# Tuning a minibinder against UniProt P40896

The starting design is an 80-residue minibinder directed at the protein with UniProt accession P40896, or possibly one domain of it.

Target sequence: MLMPKSVALLRIRYTLEAALARGFTTVRDCGGAEGFLKAEIRQGSLNGPRLITCGHAISQTGGHGDLRSGALPASAFDSCSCHFGQVGVVADGVPECYKAAREEFRRGADFIKIMGGGGVASPTDKISNKQFCDDEIKALVDVANSYHTYVTAHAYTAEAIQNCIKLGVKGIEHGNLLDERTAELMAELGCYLTPTLVTYKVMGSDQFSAFLGPENSRKNTEVLYKGIDAMKIAQKKKVKICFGSDLLGPLYGYQTQEFRIRGKVQTTQEILLSATVTPAEMNGLGDKLGQIKPGFIADLLMMKSNPLDDITILDEPESNILFVMKEGRIY

Starting binder: GSKVRITIYILPGSPEELAEKLKEALKELAKELGAKLEVEIRVENGIIKLEVKIDSPEAEKLAEEILMLLFELIYELMEE

Predicted structure:
């Protein structure tokens, strides 16, 4: 989806301000948010959440982060970036993986995002794909470790997840086809899972299913039905679970529905921890964010009702949030 | 209303120390406002449950003032 850059920038501003108003005082972006947005928010020129960013997601040629049509030459990669910012970059082979990861850190990334398996919305891959060779994944992990941070990977299938985490990947995004053995391994290795159930529910709805092509619609349907079961498995096996929505563009307004969907699988306390303590720990911020405690940064919500009694009030933020504080400032 | 009950849940955090400081601060606030406040604080599973009952002709207005002061108090305690 393409639009003038001036229109895209205005929509990003609205999106960030709306996310803050919905109570998200910190957001981790897994592709497209660049360092200038962090600087503008820090300076106060733009109201929005604290951003934790990867810059661009790193993909192999023809992988999930490679949004080019198969009919386009390899040099056409940048033509797909203007609506959402450039979401991904392509790297093949160990030297290119080193360079790609280092470039993201040079541009201000806090962590590395990779495409470790196939996707739903990408034109040239299958959900069943394992993506990257083992030496490429290890190269990306080695760079992240040298910067004292982590790699997180997009992956759906048990095989792709196991491959990533055995090579030192710390986080798994989505994980809809997770099985019990893989969940046991994630828990054993101390890995984090960030399910994003709402995006598949919304994209599979009558309103939005036409935005997927026939092949991507079939991919989305496969992951939609399995995602709830995978989350139950992860919960049972005590995998560290973070909160995420993976919503893009006009769908961003649905992000709070993730709270409601998770209410069918997790206790209310588990959901709240997944949006606070657990992601702060994942990002090395467990001594600064995610708790109401002396010495912590003052990110606070004041709610009209107790989400422990009814988690769905978080899916109704306009009616239920009285005040949002970020870094001691009320918004 | 002439009577208002505010129930506040504070999570996640280090609840025992924060709960004691909040209890003391709210008792001082009650003296300053001259309002009849009943305060009950409990800690359950890392969660502070704070109940404030206000028995005053202006209970709803006082409730709003107490919420803002509590918000500011929590901010000040976090800066320590």
């Amino acid at each position: 989806m393409l639009m003038p850059k001036s229109v895209a920038l205005l929509r990003i501003r609205y999106t960030l301000e709306a996310a803050l108003a919905r109570g998200f005082t910190t957001v981790r972006d897994c592709g497209g948010a660049e360092g200038f947005l962090k600087a503008e928010i820090r300076q106060g020129s733009l109201n929005g959440p604290r951003l934790i960013t990867c810059g661009h997601a790193i993909s192999q040629t023809g992988g999930h982060g490679d949004l080019r049509s198969g009919a386009l030459p390899a040099s056409a990669f940048d033509s797909c970036s203007c609506h959402f910012g450039q979401v991904g970059v392509v790297a093949d082979g160990v030297p290119e993986c080193y360079k790609a990861a280092r470039e993201e850190f040079r541009r201000g990334a806090d962590f590395i995002k990779i495409m470790g398996g196939g996707g739903v919305a990408s034109p040239t891959d299958k959900i069943s794909n394992k993506q990257f060779c083992d030496d490429e994944i290890k190269a990306l992990v080695d760079v992240a470790n040298s910067y004292h941070t982590y790699v997180t990977a997009h992956a759906y299938t048990a095989e792709a997840i196991q491959n990533c985490i055995k090579l030192g990947v710390k986080g798994i995004e989505h994980g809809n086809l997770l099985d019990e053995r893989t969940a046991e391994l994630m828990a054993e290795l101390g890995c984090y899972l960030t399910p994003t159930l709402v995006t598949y529910k919304v994209m599979g709805s009558d309103q939005f299913s036409a935005f997927l092509g026939p092949e991507n619609s079939r991919k989305n349907t496969e992951v939609l039905y399995k995602g709830i079961d995978a989350m139950k498995i992860a919960q049972k096996k005590k995998v560290k679970i973070c909160f995420g929505s993976d919503l893009l563009g006009p769908l961003y307004g649905y992000q709070t529905q993730e709270f409601r969907i998770r209410g069918k699988v997790q206790t209310t306390q588990e959901i709240l921890l997944s949006a606070t303590v657990t992601p702060a720990e994942m990002n090395g911020l467990g001594d600064k964010l995610g708790q109401i405690k002396p010495g912590f940064i003052a990110d606070l919500l004041m709610m009209k009702s107790n989400p422990l009694d009814d988690i769905t009030i978080l899916d109704e933020p306009e009616s239920n949030i009285l005040f949002v504080m970020k870094e001691g400032r009320i918004y | 209303g002439s009577k208002v009950r505010i129930t506040i849940y504070i999570l996640p955090g280090s609840p025992e120390e924060l709960a004691e400081k909040l209890k003391e601060a709210l008792k001082e606030l009650a003296k300053e406002l001259g309002a009849k406040l009943e305060v009950e604080i409990r800690v359950e599973n890392g969660i502070i449950k704070l109940e404030v009952k206000i028995d005053s002709p202006e209970a709803e207005k006082l409730a709003e003032e107490i919420l803002m002061l509590l918000f500011e108090l929590i901010y000040e305690l976090m800066e320590e």

All structures and outcomes here are computed predictions, not measurements.

The binder's second helix lays Leu67, Met68, Phe71, Ile74, Tyr75 and Met78 across a largely hydrophobic target surface that includes Leu300, Met302 and Phe323. From the binder's strands, Tyr9 meets target Asn306, while Leu11 and Ile47 meet target Leu308.

## Trial 1: Met78 to Trp

Binder Met78 nestles among target Ile292, Phe296, Ala298 and Leu300, with a backbone hydrogen bond to Gly295. With Trp here, the design ranks worse and is dropped. No reliable binding pose emerges, perhaps because the rigid ring cannot fit where flexible Met does.

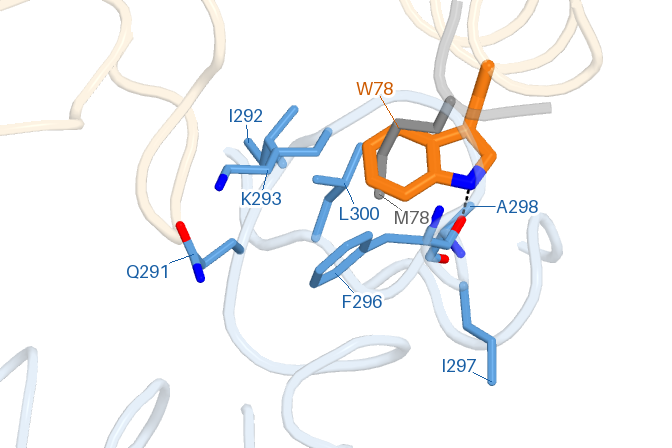
Met78 to Trp, with the old side chain gray, the new one orange, and target residues including Ile292, Phe296 and Leu300 blue. The close-ups each come from a single predicted structure, whose polar contacts are dashed; the text goes by what most predictions agree on, which may be fewer bonds.

## Trial 2: Pro12 to Val

Pro12, in a binder loop, only grazes target Ile292. Val is predicted to diminish binding, so Pro stays. The binder's placement becomes uncertain, suggesting that proline's constrained backbone helps shape the loop.

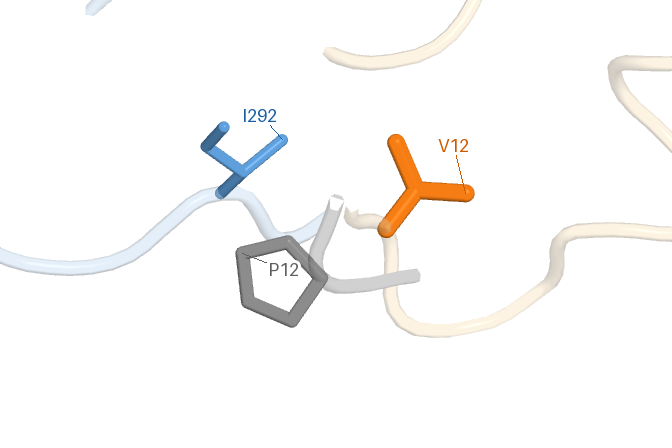
Pro12 to Val beside target Ile292, with the old binder overlaid on the new pose.

## Trial 3: Leu11 to Phe and Pro15 to Ser

Leu11, on the binder's first strand, rests against target Leu308, while loop residue Pro15 has no lasting contact. The pair ranks far better and becomes the best design so far.

Phe11 keeps target Leu308 and adds Leu272 and Pro307, while Ser15 brushes target Ile292 and Pro294. The ring plausibly covers more hydrophobic surface and Ser may relax the loop, but their effects cannot be separated.

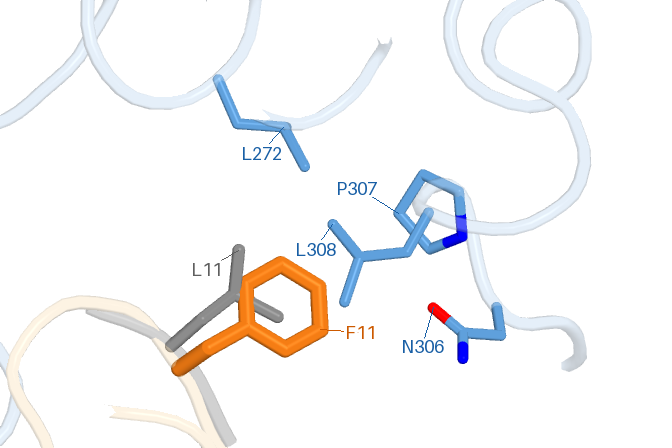
Leu11 to Phe among target Leu272, Asn306, Pro307 and Leu308.

## Trial 4: Ser14 to Val

Binder loop residue Ser14 lightly touches target Ile292. Val leaves the ranking about the same and is not kept. Its contact is just as faint, so it probably buries little extra surface. Elsewhere, binder Phe11 trades target Pro307 for Gln269 and Leu273.

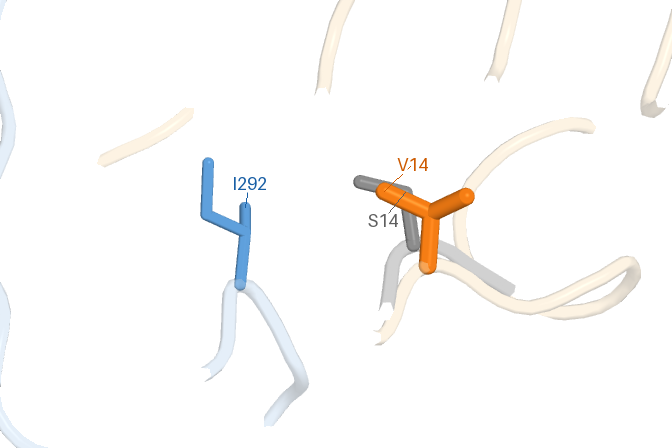
Ser14 to Val beside target Ile292.

## Trial 5: Ser14 to Val and Glu16 to Pro

The same substitution near target Ile292 now accompanies Pro in place of Glu16, a first-helix binder residue without steady target contact. This design probably ranks worse and is set aside.

Val14 now sits against target Ile292, and Pro16 stays off the interface. Since Val14 alone is neutral, any cost likely comes from proline constraining the helix's start.

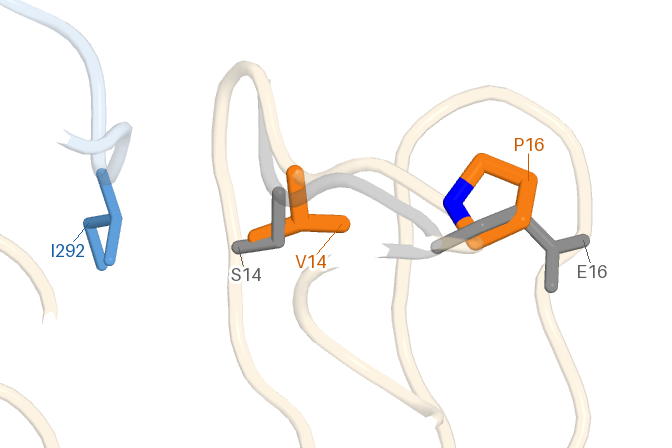
Ser14 to Val and Glu16 to Pro, with target Ile292.

## Trial 6: Glu44 to Arg and Lys61 to Arg

Neither Glu44, on the binder's second strand, nor Lys61, on its second helix, engages the target. Predicted binding is essentially unchanged, and neither substitution is retained. Both arginines remain outside the interface, and new contacts elsewhere with target Ile292 and Pro294 bring no evident benefit.

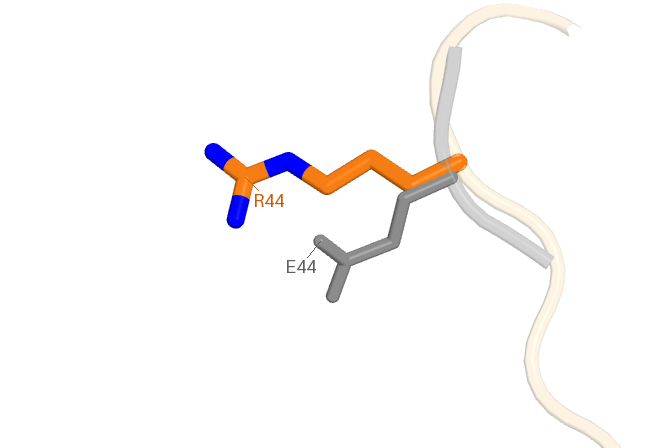
Glu44 to Arg, with no target residue close enough to draw.

## Trial 7: Phe11 to Leu and Glu16 to Pro

Binder Phe11 touches target Leu272, Pro307 and Leu308, whereas Glu16 has no regular partner on the target. The variant underperforms badly in silico and is discarded. It has no dependable pose. Losing the ring may cost hydrophobic contact, though Pro16 is already suspect.

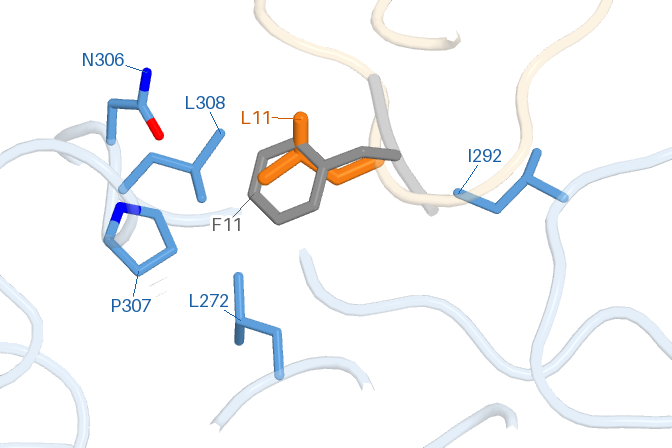
Phe11 to Leu near target Leu272, Pro307 and Leu308.

## Trial 8: Gly13 to Asn, Leu18 to Val and Met78 to Asp

Binder Gly13 skims the target loop from Gln291 to Lys293, first-helix Leu18 leans on target Ile292, and Met78 occupies its hydrophobic site. Together the substitutions rank far worse, and none is kept.

The binder can no longer be placed reliably. Burying charged Asp is a likely penalty, but losing glycine's flexibility or leucine's reach could also matter.

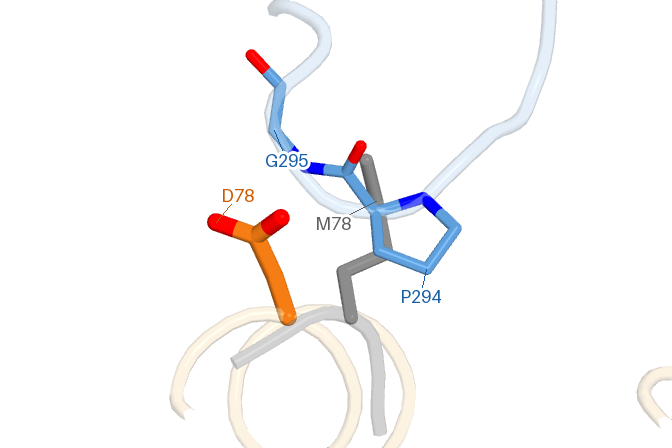
Met78 to Asp near target Pro294 and Gly295, with the old binder overlaid on the new pose.

## Trial 9: Phe11 to Trp, Ser14 to Val and Lys21 to Arg

Binder Phe11 lies against target Leu272, Pro307 and Leu308. Ser14 grazes target Ile292, and first-helix Lys21 makes no lasting contact. The combination is predicted to boost binding greatly and becomes the best design so far.

Trp11 now meets target Leu272, Thr276 and Leu301, Val14 presses on target Ile292, and Arg21 reaches target Pro294. New backbone hydrogen bonds join binder Trp11 to target Leu301 and binder Tyr9 to target Met303. This sheet-like pairing may explain the gain, though no single substitution can be credited.

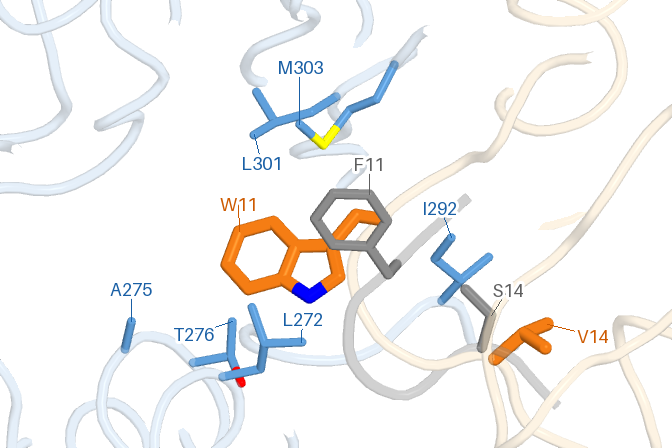
Phe11 to Trp and Ser14 to Val near target Leu272, Thr276, Ile292 and Leu301, with the old binder overlaid on the new pose.

## Trial 10: Trp11 to Phe, Lys49 to Arg and Ala63 to Met

Binder Trp11 contacts target Leu272, Thr276 and Leu301, while third-strand Lys49 and second-helix Ala63 lie off the interface. The result ranks far worse, so the trial 9 design stands.

The pose shifts, Phe11 settles against target Gln269, Leu272, Leu273 and Leu308, and the strand pairing disappears. Arg49 and Met63 gain no steady contacts but could act indirectly, so the loss cannot be pinned on Phe.

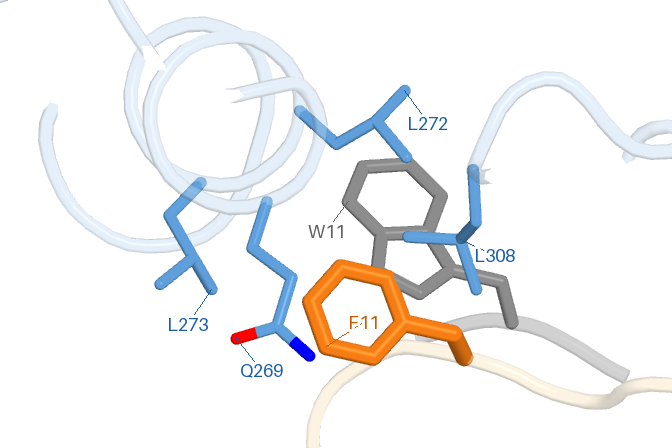
Trp11 to Phe near target Gln269, Leu272, Leu273 and Leu308, with the old binder overlaid on the new pose.

## Trial 11: Lys36 to Glu and Leu69 to Glu

Lys36 sits in a binder loop and Leu69 in the second helix, neither in steady touch with the target. Predicted binding falls sharply, and the pair is dropped.

The glutamates also stay clear of the target, yet the pose shifts and the strand pairing breaks up, even with Trp11 present. Direct contacts do not explain the shift.

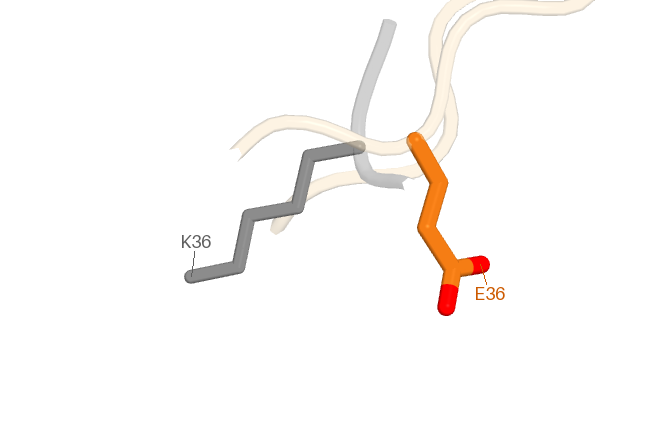
Lys36 to Glu, with the old binder overlaid on the new pose and no target residue near enough to draw.

## Trial 12: Met78 to Trp

This substitution returns on the trial 9 design, where binder Met78 still sits among target Ile292, Phe296, Ala298 and Leu300. It ranks far worse, and Met stays. Again no trustworthy pose emerges, consistent with a site too tight for Trp.

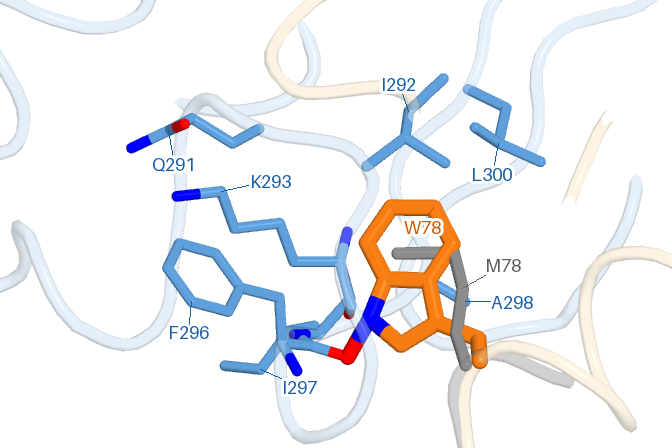
Met78 to Trp near target Ile292, Phe296, Ala298 and Leu300.

## Trial 13: Arg5 to Glu, Trp11 to Phe and Ala30 to Lys

The binder's first-strand Arg5 and first-helix Ala30 lack steady target contacts, while Trp11 touches target Leu272, Thr276 and Leu301. In silico, the variant slightly outperforms the best design so far and replaces it.

Phe11 preserves those contacts and the backbone bond to Leu301, while Glu5 and Lys30 remain off the interface. The contacts leave the small gain unexplained, but either ring appears compatible with the paired strand.

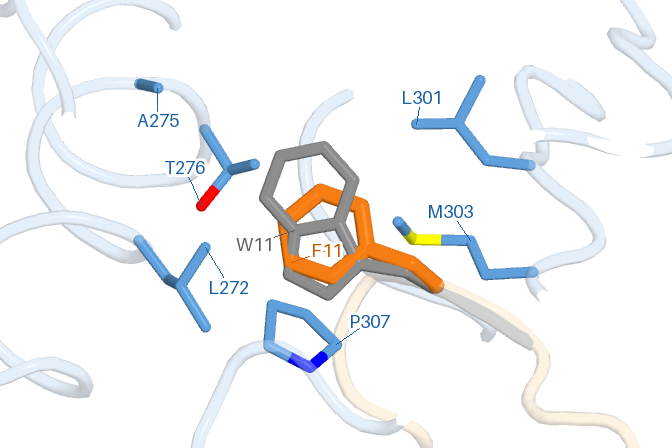
Trp11 to Phe near target Leu272, Thr276 and Leu301.

## Trial 14: Phe71 to Ile

From the binder's second helix, Phe71 spans target Leu300, Leu301, Met302, Phe323, Met325 and Ile330. Ile ranks worse and is not adopted. Of those partners it retains only Met302, suggesting that a smaller, branched side chain cannot cover this broad patch.

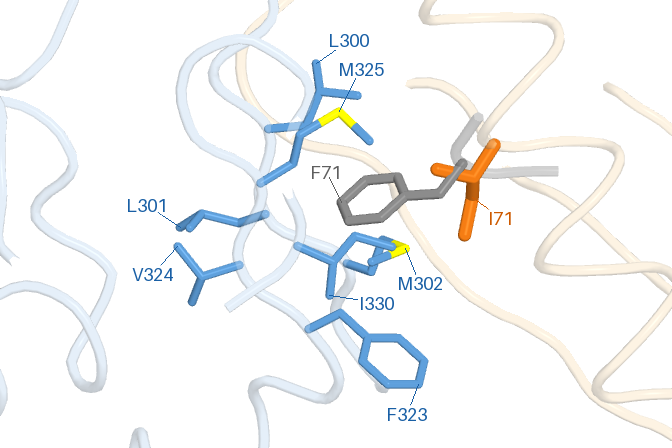
Phe71 to Ile near target Leu300, Met302, Phe323, Met325 and Ile330.

## The final design

The trial 13 design is the overall best and ranks far better than the start. It carries Arg5 to Glu, Leu11 to Phe, Ser14 to Val, Pro15 to Ser, Lys21 to Arg and Ala30 to Lys.

Final binder: GSKVEITIYIFPGVSEELAERLKEALKELKKELGAKLEVEIRVENGIIKLEVKIDSPEAEKLAEEILMLLFELIYELMEE

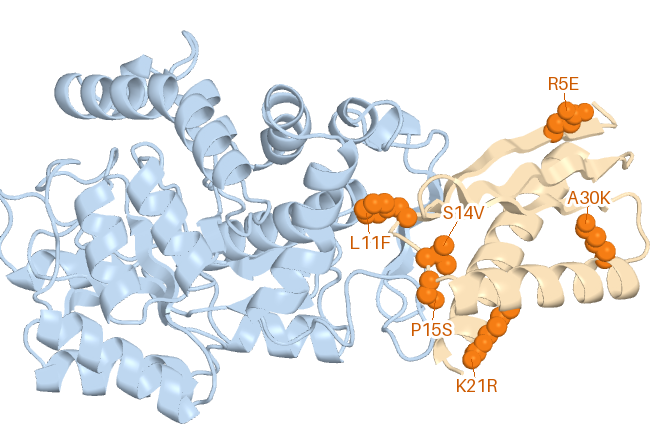
The final complex, with the target pale blue, the binder pale orange, and side chains that differ from the start as orange spheres.

## What this target wants

The predictions favor a hydrophobic binder helix, with aromatic Phe71 covering the target's strands and flexible Met78 beside target Phe296. They also favor Phe or Trp at binder position 11, facing target Leu272 and Thr276, with the backbones of positions 9 and 11 paired to target Met303 and Leu301. Around target Ile292 and Pro294, the preferred design places a Pro12, Gly13, Val14 and Ser15 loop, followed by Leu18 and Arg21.

The modelled results argue against Trp78, Ile71 and Val12 individually, and less directly against Asp78, Leu11 and Pro16. Substitutions away from the interface also deserve caution, since Glu36 and Glu69 together undo the predicted strand pairing without steadily touching the target.